# Reading a Nanobody Interface: UPF0122 Protein IAD46_01350

The target is UPF0122 protein IAD46_01350, from the Terrabacteria group: MTIEKRAELIDCYDAYRSLLTPKQQIYFEAYYFDDWSITEIALNHAVSRNAVFDQIKRVSAILEEYEEKLAFIAKRKKIEELDIPQSIKEKILEIIKE

The binder is a nanobody, numbered sequentially along its chain, and its starting design is: QVQLVESGGGLVQAGDSLRVSCAGSGFSSSFKLMGWFRQAPGKEREFVASIRLSGLELYADSVRGRFTISRDNAESMMYLQMNSLKPEDTAVYYCAASSSSRSSSRKASNYAYWGQGTQVTVSS

Modelled complex:
């Protein structure tokens, strides 16, 4: 996974985390934020390493699907690129963030 | 303005239990990451335990199995239950919090808010 792809996935997580189950949030956060290995996550949850790997892949695919359908991150980027005052950008982003 | 206040520290004997608490105020929503750090005399501040809003808990190896972190989001409280205490656990215990989930919970630099600390002393 490239540095750019990882950052994009993390942006999607921040935008869509409330749409994930608590277990999905825990797996993502353990793997991507706290640098747990697949083995550590598997031991902590008493499941196989394959089950952990499949769940992390599924969460990543779900997040990508949400962005494909909702495009919140892409729209945020377009707003940031507008030639308008930063204070106005911030107001627009505040409205759509909620 | 955000404030974190620890309480519950004290002097105990090795093998005893102690519960320290962290009360948060001045923040309108639950912190995404909360944690406990400790600093013994002459040593650097070290990670003890963390809990994320998702419920993900992490413990330093030296306390795993003896300490339990928990949080009560409705009351803006975080707790650390410390069992089977050892003289090596003697330190000032700091609670810390972040409104961001993006970073490792083990690194003190990733926490924006800090309490003033509570002393825990474990005698042999």
């Amino acid at each position: 996974m490239t540095i750019e792809k990882r950052a994009e996935l993390i942006d999607c997580y921040d935008a869509y985390r409330s749409l994930l189950t608590p277990k999905q949030q825990i797996y993502f956060e353990a793997y991507y934020f706290d640098d747990w290995s697949i083995t550590e996550i598997a031991l902590n949850h008493a499941v196989s390493r394959n089950a952990v790997f499949d769940q992390i892949k599924r969460v990543s695919a779900i997040l990508e699907e949400y962005e494909e359908k909702l495009a919140f991150i892409a729209k945020r980027k377009k707003i940031e690129e507008l030639d308008i005052p930063q204070s106005i950008k911030e107001k627009i982003l505040e409205i759509i963030k909620e | 303005q955000v404030q974190l206040v620890e309480s519950g520290g004290g002097l105990v004997q090795a093998g005893d239990s102690l519960r320290v608490s962290c009360a948060g105020s001045g923040f309108s929503s639950s912190f995404k990451l909360m944690g406990w750090f400790r600093q013994a005399p002459g040593k650097e501040r070290e990670f003890v335990a963390s809990i994320r809003l998702s419920g993900l808990e992490l413990y330093a190896d030296s306390v795993r199995g003896r300490f339990t972190i928990s949080r009560d989001n409705a009351e803006s409280m975080m707790y650390l239950q410390m069992n089977s205490l050892k003289p090596e656990d003697t330190a000032v215990y700091y609670c810390a919090a972040s409104s961001s989930s993006r970073s490792s919970s083990r690194k003190a630099s990733n926490y924006a808010y800090w309490g003033q600390g509570t002393q825990v002393t474990v005698s042999s």

The target's site is mostly helical: Ile10, Tyr13, Asp14, Arg17, Pro22, Gln25, Ile26, Glu29, Ala30, Phe33 and Asp34, with Asp35 and Trp36 in a loop. It mixes greasy side chains with a strong run of acids.

The nanobody meets it with two loops. In CDR2, Arg52 pairs in a salt bridge with Asp34 and packs against Glu29 and Phe33; Ser54 hydrogen-bonds to Glu29 and touches Gln25; Leu56 packs among Ile26, Glu29, Ala30 and Trp36; Leu58 lies on Asp34 and Trp36. In CDR3, Ser101 packs on Phe33, Arg102 forms salt bridges with Asp11 and Asp14 and touches Ile10, Ser104 shares a backbone hydrogen bond with Phe33, and Ser105 and Arg106 hydrogen-bond at Asp34.

Every structure and every outcome below is computed by a model; none is a laboratory measurement.

## 1. p.Arg106Thr

What happens when CDR3's Arg106, long and positively charged, becomes a short, polar threonine?

Computed binding goes down, so the starting design remains the best design so far. The arginine side chain hydrogen-bonds to the backbone of the target's Asp34; Thr106 makes no steady contact with the target. Threonine is probably too short to replace that reach.

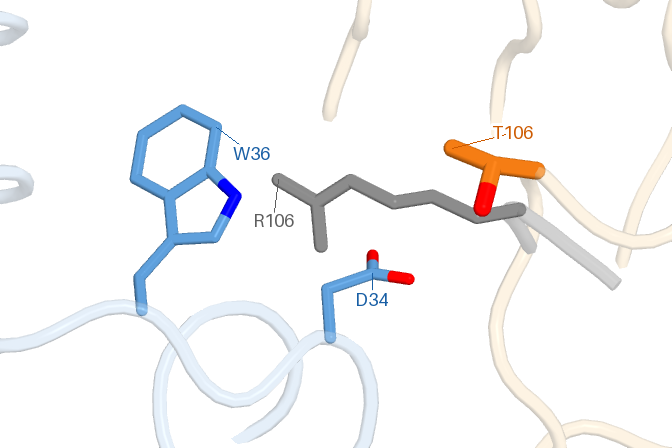
Close-up of p.Arg106Thr, with the old side chain in gray, the new one in orange, and the target's Asp34 and Trp36 in blue. In every panel, a dashed line is a polar contact in that particular model; a bond that most other predictions lack is treated as absent in the text.

## 2. p.Leu56Arg with p.Arg106Ser

What if CDR2's Leu56 takes on a positive charge while Arg106 shrinks to serine?

This variant scores far below the best design so far and is dropped. The model settles on no trustworthy pose, so its new contacts cannot be read. Leu56 had packed on Ile26, Glu29, Ala30 and Trp36, and a charged side chain probably suits that largely greasy patch poorly. Still, the two swaps arrive together, and the drop cannot be divided between them.

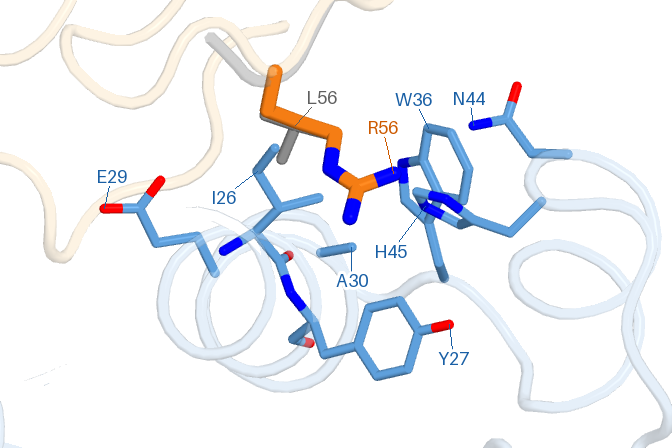
Close-up of p.Leu56Arg, laid onto the earlier design's pose, near the target's Ile26, Glu29, Ala30 and Trp36.

## 3. p.Ser101Ile

Does CDR3's small, polar Ser101 do better as a bulky, greasy isoleucine?

Computed binding stays about level, and the swap is not carried forward. Ser101 packs only on Phe33, whereas Ile101 reaches Tyr13 and Arg17 as well. Meanwhile the binder's Lys32 comes up against Arg17, two positive charges side by side, which may offset the extra packing.

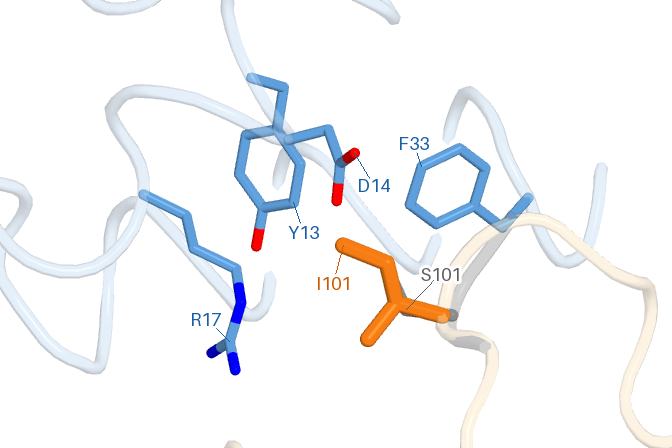
Close-up of p.Ser101Ile, with the target's Tyr13, Asp14, Arg17 and Phe33.

## 4. p.Arg52Lys

Can lysine, which keeps the positive charge, stand in for Arg52 in CDR2?

Computed binding goes down sharply, and Arg52 stays. The arginine holds a salt bridge with Asp34 and packs on Glu29 and Phe33. With lysine the model commits to no pose, so what replaces those contacts is unknown. Charge alone seems not to be enough here; arginine's larger, differently shaped end group may matter too.

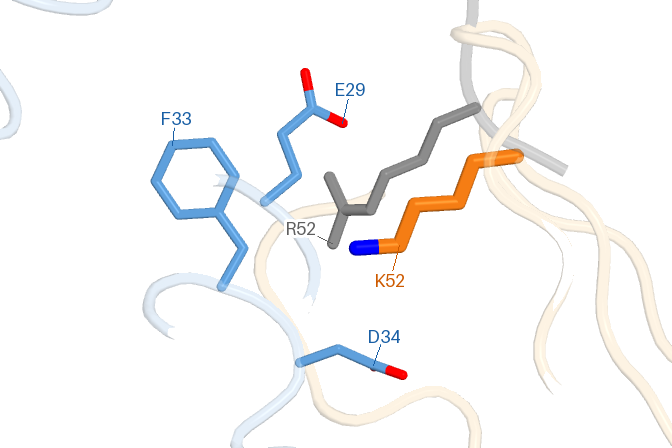
Close-up of p.Arg52Lys, with the target's Glu29, Phe33 and Asp34.

## 5. p.Leu56Met with p.Glu57Met

How does CDR2 fare with methionine at both 56 and 57, one swap greasy for greasy, the other removing a negative charge?

The pair scores below the best design so far and goes no further. Yet Met56 keeps all of Leu56's contacts and adds Asp34, while residue 57 only grazes Trp36 before and after. The contacts do not explain the loss, and neither swap can be singled out for it.

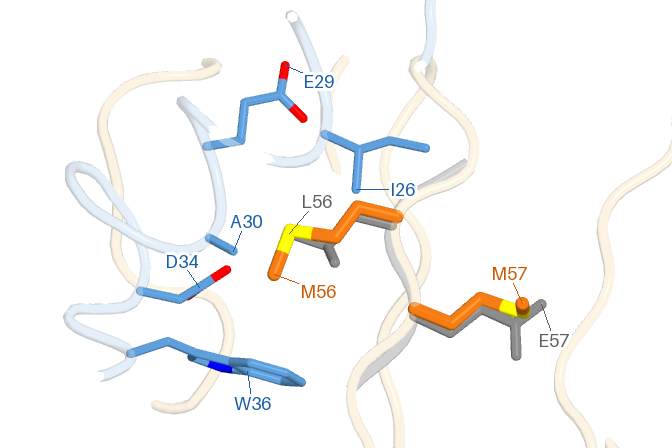
Close-up of p.Leu56Met and p.Glu57Met, with the target's Ile26, Glu29, Ala30, Asp34 and Trp36.

## 6. p.Arg106Pro

What does proline, compact and nonpolar, do at position 106 in CDR3?

Down goes computed binding, and Arg106 is kept. Its hydrogen bond to Asp34's backbone is one that proline's side chain cannot make, which is a likely part of the cost. The model is unsure where this variant sits, so nothing more can be read from it.

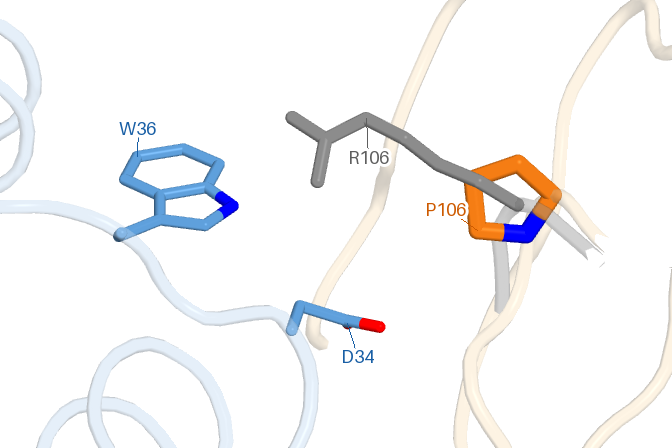
Close-up of p.Arg106Pro, with the target's Asp34 and Trp36.

## 7. p.Ser105Gln

Ser105 in CDR3 is small and polar. Does glutamine, also polar but longer, serve as well?

No: this variant scores far below the best design so far, which is unchanged. Ser105 hydrogen-bonds to Asp34 through its backbone and again through its side chain. Once glutamine is in place, no reliable pose emerges. Since polarity is kept, the added size is the likelier problem.

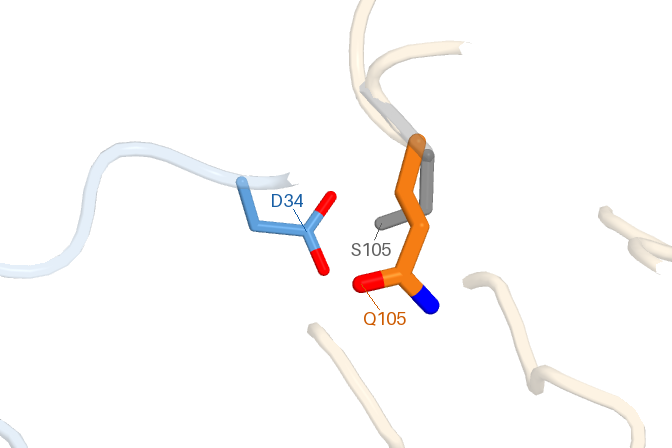
Close-up of p.Ser105Gln, with the target's Asp34.

## 8. p.Leu53Asp with p.Arg102Leu

What if CDR2 gains a negative charge at 53 while CDR3 gives up a positive one at 102?

Computed binding goes up, and both swaps enter the best design so far. Leu53 hardly met Arg17; Asp53 forms a salt bridge with it, though it also sits near Glu29, a like charge. Leu102 gives up Arg102's salt bridges with Asp11 and Asp14 and packs on Asp14 and Phe33 instead. Ser101 now hydrogen-bonds to Arg17, Lys32 comes near that same arginine, and Arg52 loses its packing on Phe33. The new opposite-charge pair plausibly helps, but the gain belongs to the two swaps jointly.

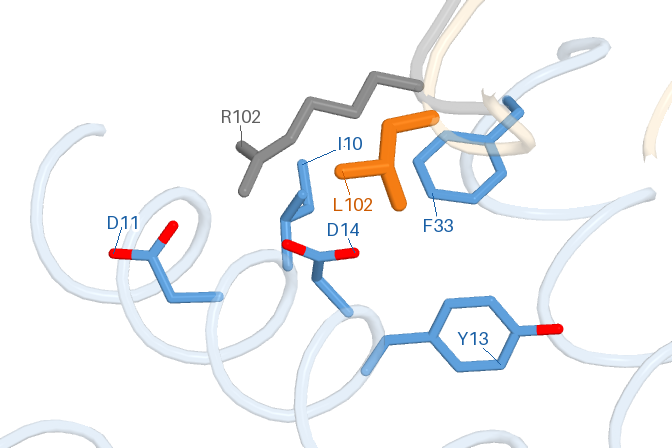
Close-up of p.Arg102Leu, with the target's Ile10, Asp11, Tyr13, Asp14 and Phe33.

## 9. p.Gly55Asn with p.Leu102Tyr

Does a side chain at Gly55 in CDR2, plus an aromatic ring at 102 in CDR3, add anything?

The variant scores far below the best design so far and is set aside. On paper Tyr102 looks good: it keeps the packing on Asp14 and Phe33 and adds a hydrogen bond to Asp14. Arg52 also regains Phe33. Against that, Asn55 has no steady contact and Ser54 loses Gln25. These changes do not account for so large a drop, nor do they show which swap causes it.

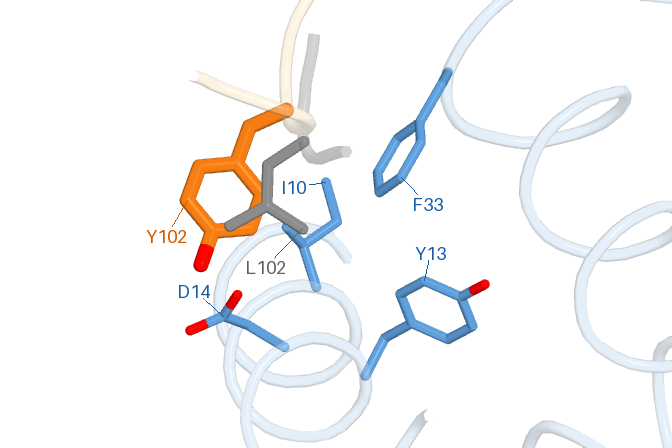
Close-up of p.Leu102Tyr, with the target's Ile10, Tyr13, Asp14 and Phe33.

## 10. p.Leu58Tyr with p.Ser103Tyr

What do two tyrosines bring, one at 58 in CDR2 and one at 103 in CDR3?

They bring computed binding down, and neither is kept. Residue 58 packs on Trp36 either way. Residue 103 makes only glancing contact throughout, with Phe33 and Asp34 as serine and with Phe33 alone as tyrosine. So little changes that the contacts leave the result unexplained.

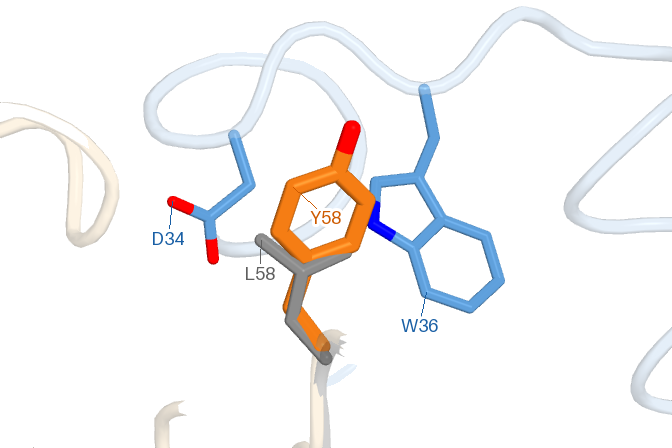
Close-up of p.Leu58Tyr, with the target's Asp34 and Trp36.

## 11. p.Ser104Asn

Can CDR3's Ser104 do more as asparagine, which is still uncharged and polar but larger?

It scores above the best design so far and takes its place. In that design Ser104 only brushes Phe33 and Asp34. The side chain of Asn104 hydrogen-bonds to Phe33's backbone, and the residue also hydrogen-bonds to Asp35. Leu102 picks up packing on Tyr13. The longer polar side chain probably earns the gain through its new hydrogen bonds.

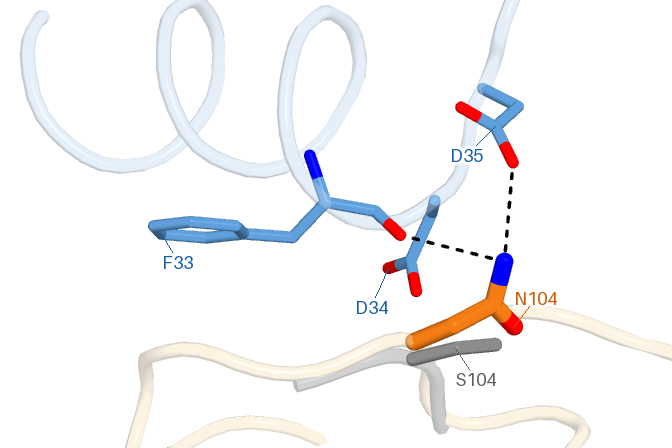
Close-up of p.Ser104Asn, with the target's Phe33, Asp34 and Asp35.

## 12. p.Ser101Ile

The surroundings of Ser101 have changed. How does isoleucine do there now?

Computed binding goes down, and serine stays. Ser101 now hydrogen-bonds to Arg17 as well as packing on it. Ile101 packs on Tyr13, Arg17 and Phe33 but cannot make a side-chain hydrogen bond. That loss may outweigh the wider packing, especially as Leu102 also lets go of Tyr13.

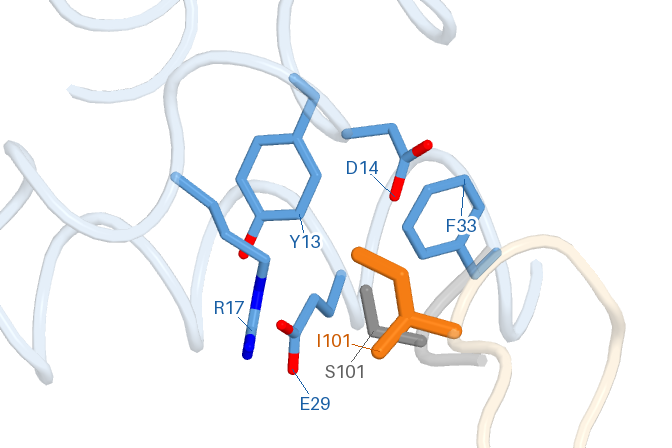
Close-up of p.Ser101Ile in the later design, with the target's Tyr13, Asp14, Arg17, Glu29 and Phe33.

## 13. p.Leu58Asn

What if Leu58 in CDR2 turns polar, as asparagine?

Computed binding goes up, and Asn58 joins the best design so far. Leu58 packs on Asp34 and Trp36; Asn58 hydrogen-bonds to both and still packs on Asp34. Beside an acid, a side chain able to hydrogen-bond probably suits better than a purely greasy one.

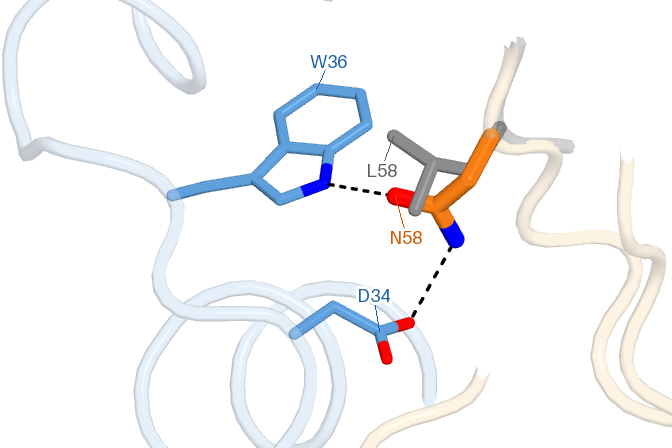
Close-up of p.Leu58Asn, with the target's Asp34 and Trp36.

## 14. p.Ser54Gly

How much does CDR2's Ser54 matter if glycine removes its side chain?

Enough that the variant scores below the best design so far, which keeps its serine. Ser54 hydrogen-bonds to Glu29 and packs on Gln25; Gly54 merely grazes Arg17 and Ile26. Leu56 loses Ile26 too, although Lys32 moves out of Arg17's way. The likely cost is the missing hydroxyl group.

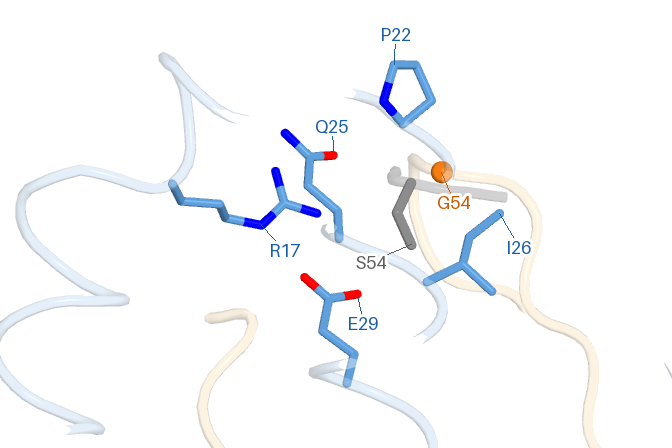
Close-up of p.Ser54Gly, with the target's Arg17, Pro22, Gln25, Ile26 and Glu29.

## 15. p.Ser105Lys

Position 105 sits by the acidic Asp34. Does a positive lysine profit from that?

Far from it: computed binding falls a long way, and Ser105 remains. Its backbone and side-chain hydrogen bonds to Asp34 have no readable successor, because the model finds no convincing pose. An opposite charge does not rescue the swap, and lysine's length is a plausible reason.

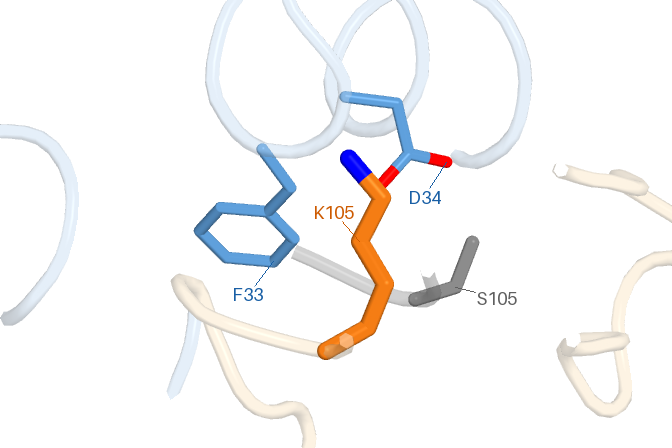
Close-up of p.Ser105Lys, with the target's Phe33 and Asp34.

## 16. p.Leu102Val

Is the slightly smaller valine as good as leucine at 102 in CDR3?

Just about: the two score level, and leucine is retained. Val102 keeps Asp14 and Phe33 and adds Ile10, while Lys32 no longer crowds Arg17. Both side chains are greasy and similar in size, which fits the small effect.

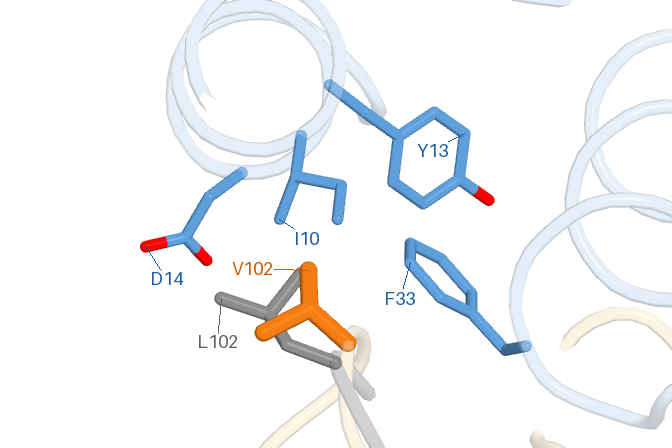
Close-up of p.Leu102Val, with the target's Ile10, Tyr13, Asp14 and Phe33.

## 17. p.Leu56Trp

Would a large aromatic ring fill the Leu56 site in CDR2 better?

The variant scores far below the best design so far and is discarded. Trp56 keeps Ile26, Ala30 and Trp36, and gains Asn44 and a hydrogen bond to Asp34, but drops Glu29. Around it, Asn58 loses its contacts with Asp34, and Ser101 its packing on Arg17. Tryptophan's bulk probably disturbs its neighbors more than its own contacts repay.

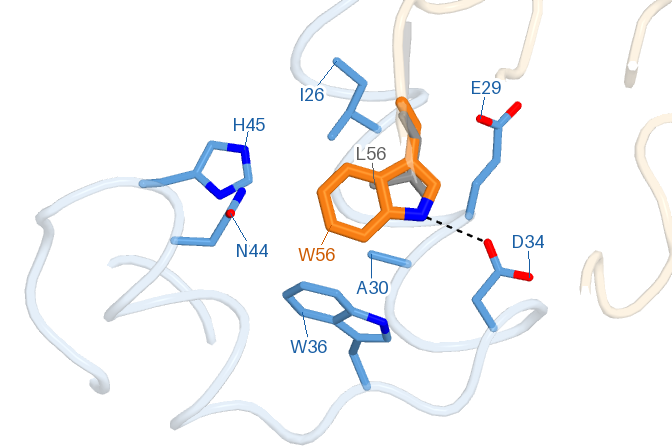
Close-up of p.Leu56Trp, with the target's Ile26, Glu29, Ala30, Asp34, Trp36 and Asn44.

## 18. p.Leu56Ile with p.Glu57Asp

What do two conservative swaps do in CDR2, leucine to isoleucine at 56 and glutamate to aspartate at 57?

Mild as they look, they send computed binding far down, and neither is adopted. Ile56 keeps Ile26, Glu29 and Ala30 but loses Trp36, perhaps because its side chain is branched differently. Residue 57 barely meets Trp36 in either form. Elsewhere Arg52 gains Phe33 and Ser101 loses its packing on Arg17. The blame cannot be split between the swaps.

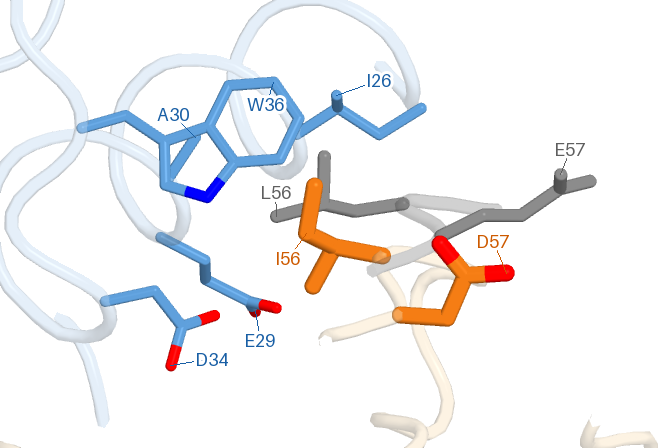
Close-up of p.Leu56Ile and p.Glu57Asp, with the target's Ile26, Glu29, Ala30, Asp34 and Trp36.

## 19. p.Asn58Ile

Does position 58 in CDR2 accept a greasy side chain again, this time isoleucine?

Computed binding goes down, and Asn58 holds its place. Ile58 packs on Asp34 and Trp36, but the hydrogen bonds to both are gone. A greasy side chain cannot replace them, which probably explains the loss.

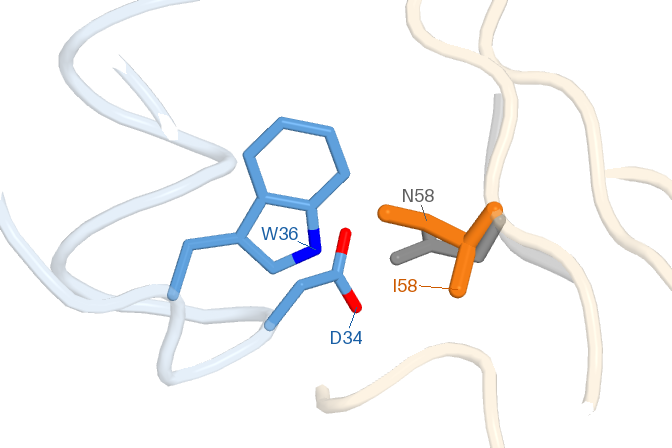
Close-up of p.Asn58Ile, with the target's Asp34 and Trp36.

## What this target wants from a binder

The best design overall carries p.Leu53Asp, p.Leu58Asn, p.Arg102Leu and p.Ser104Asn, and its computed binding is far above the start: QVQLVESGGGLVQAGDSLRVSCAGSGFSSSFKLMGWFRQAPGKEREFVASIRDSGLENYADSVRGRFTISRDNAESMMYLQMNSLKPEDTAVYYCAASSSSLSNSRKASNYAYWGQGTQVTVSS

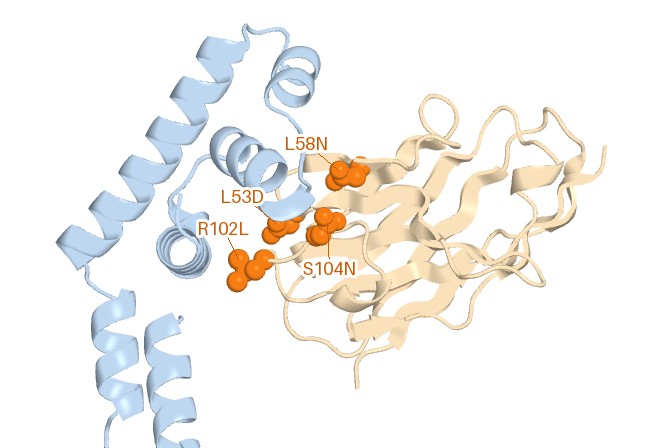
The whole final complex, with the target in pale blue, the binder in pale orange, and the side chains that differ from the start as orange spheres.

The predictions favor a binder that answers the target's Asp34 with polar and positive groups. Arg52 supplies the salt bridge, and lysine does not substitute for it. Ser105 should stay small: glutamine and lysine both fail badly. Asn58 is favored over leucine and isoleucine; tyrosine also does worse than leucine there, though only tested alongside another swap. Asn104 adds hydrogen bonds at Phe33 and Asp35.

Around Arg17, the predictions favor Ser101 once it hydrogen-bonds there, and Asp53 offers an opposite charge, though its benefit was never separated from that of Leu102. Position 102 takes leucine or valine about equally; tyrosine fared badly, but only in company with Asn55. Ser54 earns its place by hydrogen-bonding to Glu29.

Leu56 anchors the greasy patch of Ile26, Ala30 and Trp36. Tryptophan is a poor replacement by itself, while arginine, methionine and isoleucine all lost ground in pairs, so their own share is uncertain. Arg106 is best left alone: threonine and proline each cost predicted binding in the starting design, even though its contact is not among those of the final interface.

What to avoid, then, is extra length at 105, bulk at 56, purely greasy side chains at 58, and the loss of the small hydrogen-bonding serine at 54. A longer list of contacts is no guarantee either, as several of these variants gain contacts and still score lower.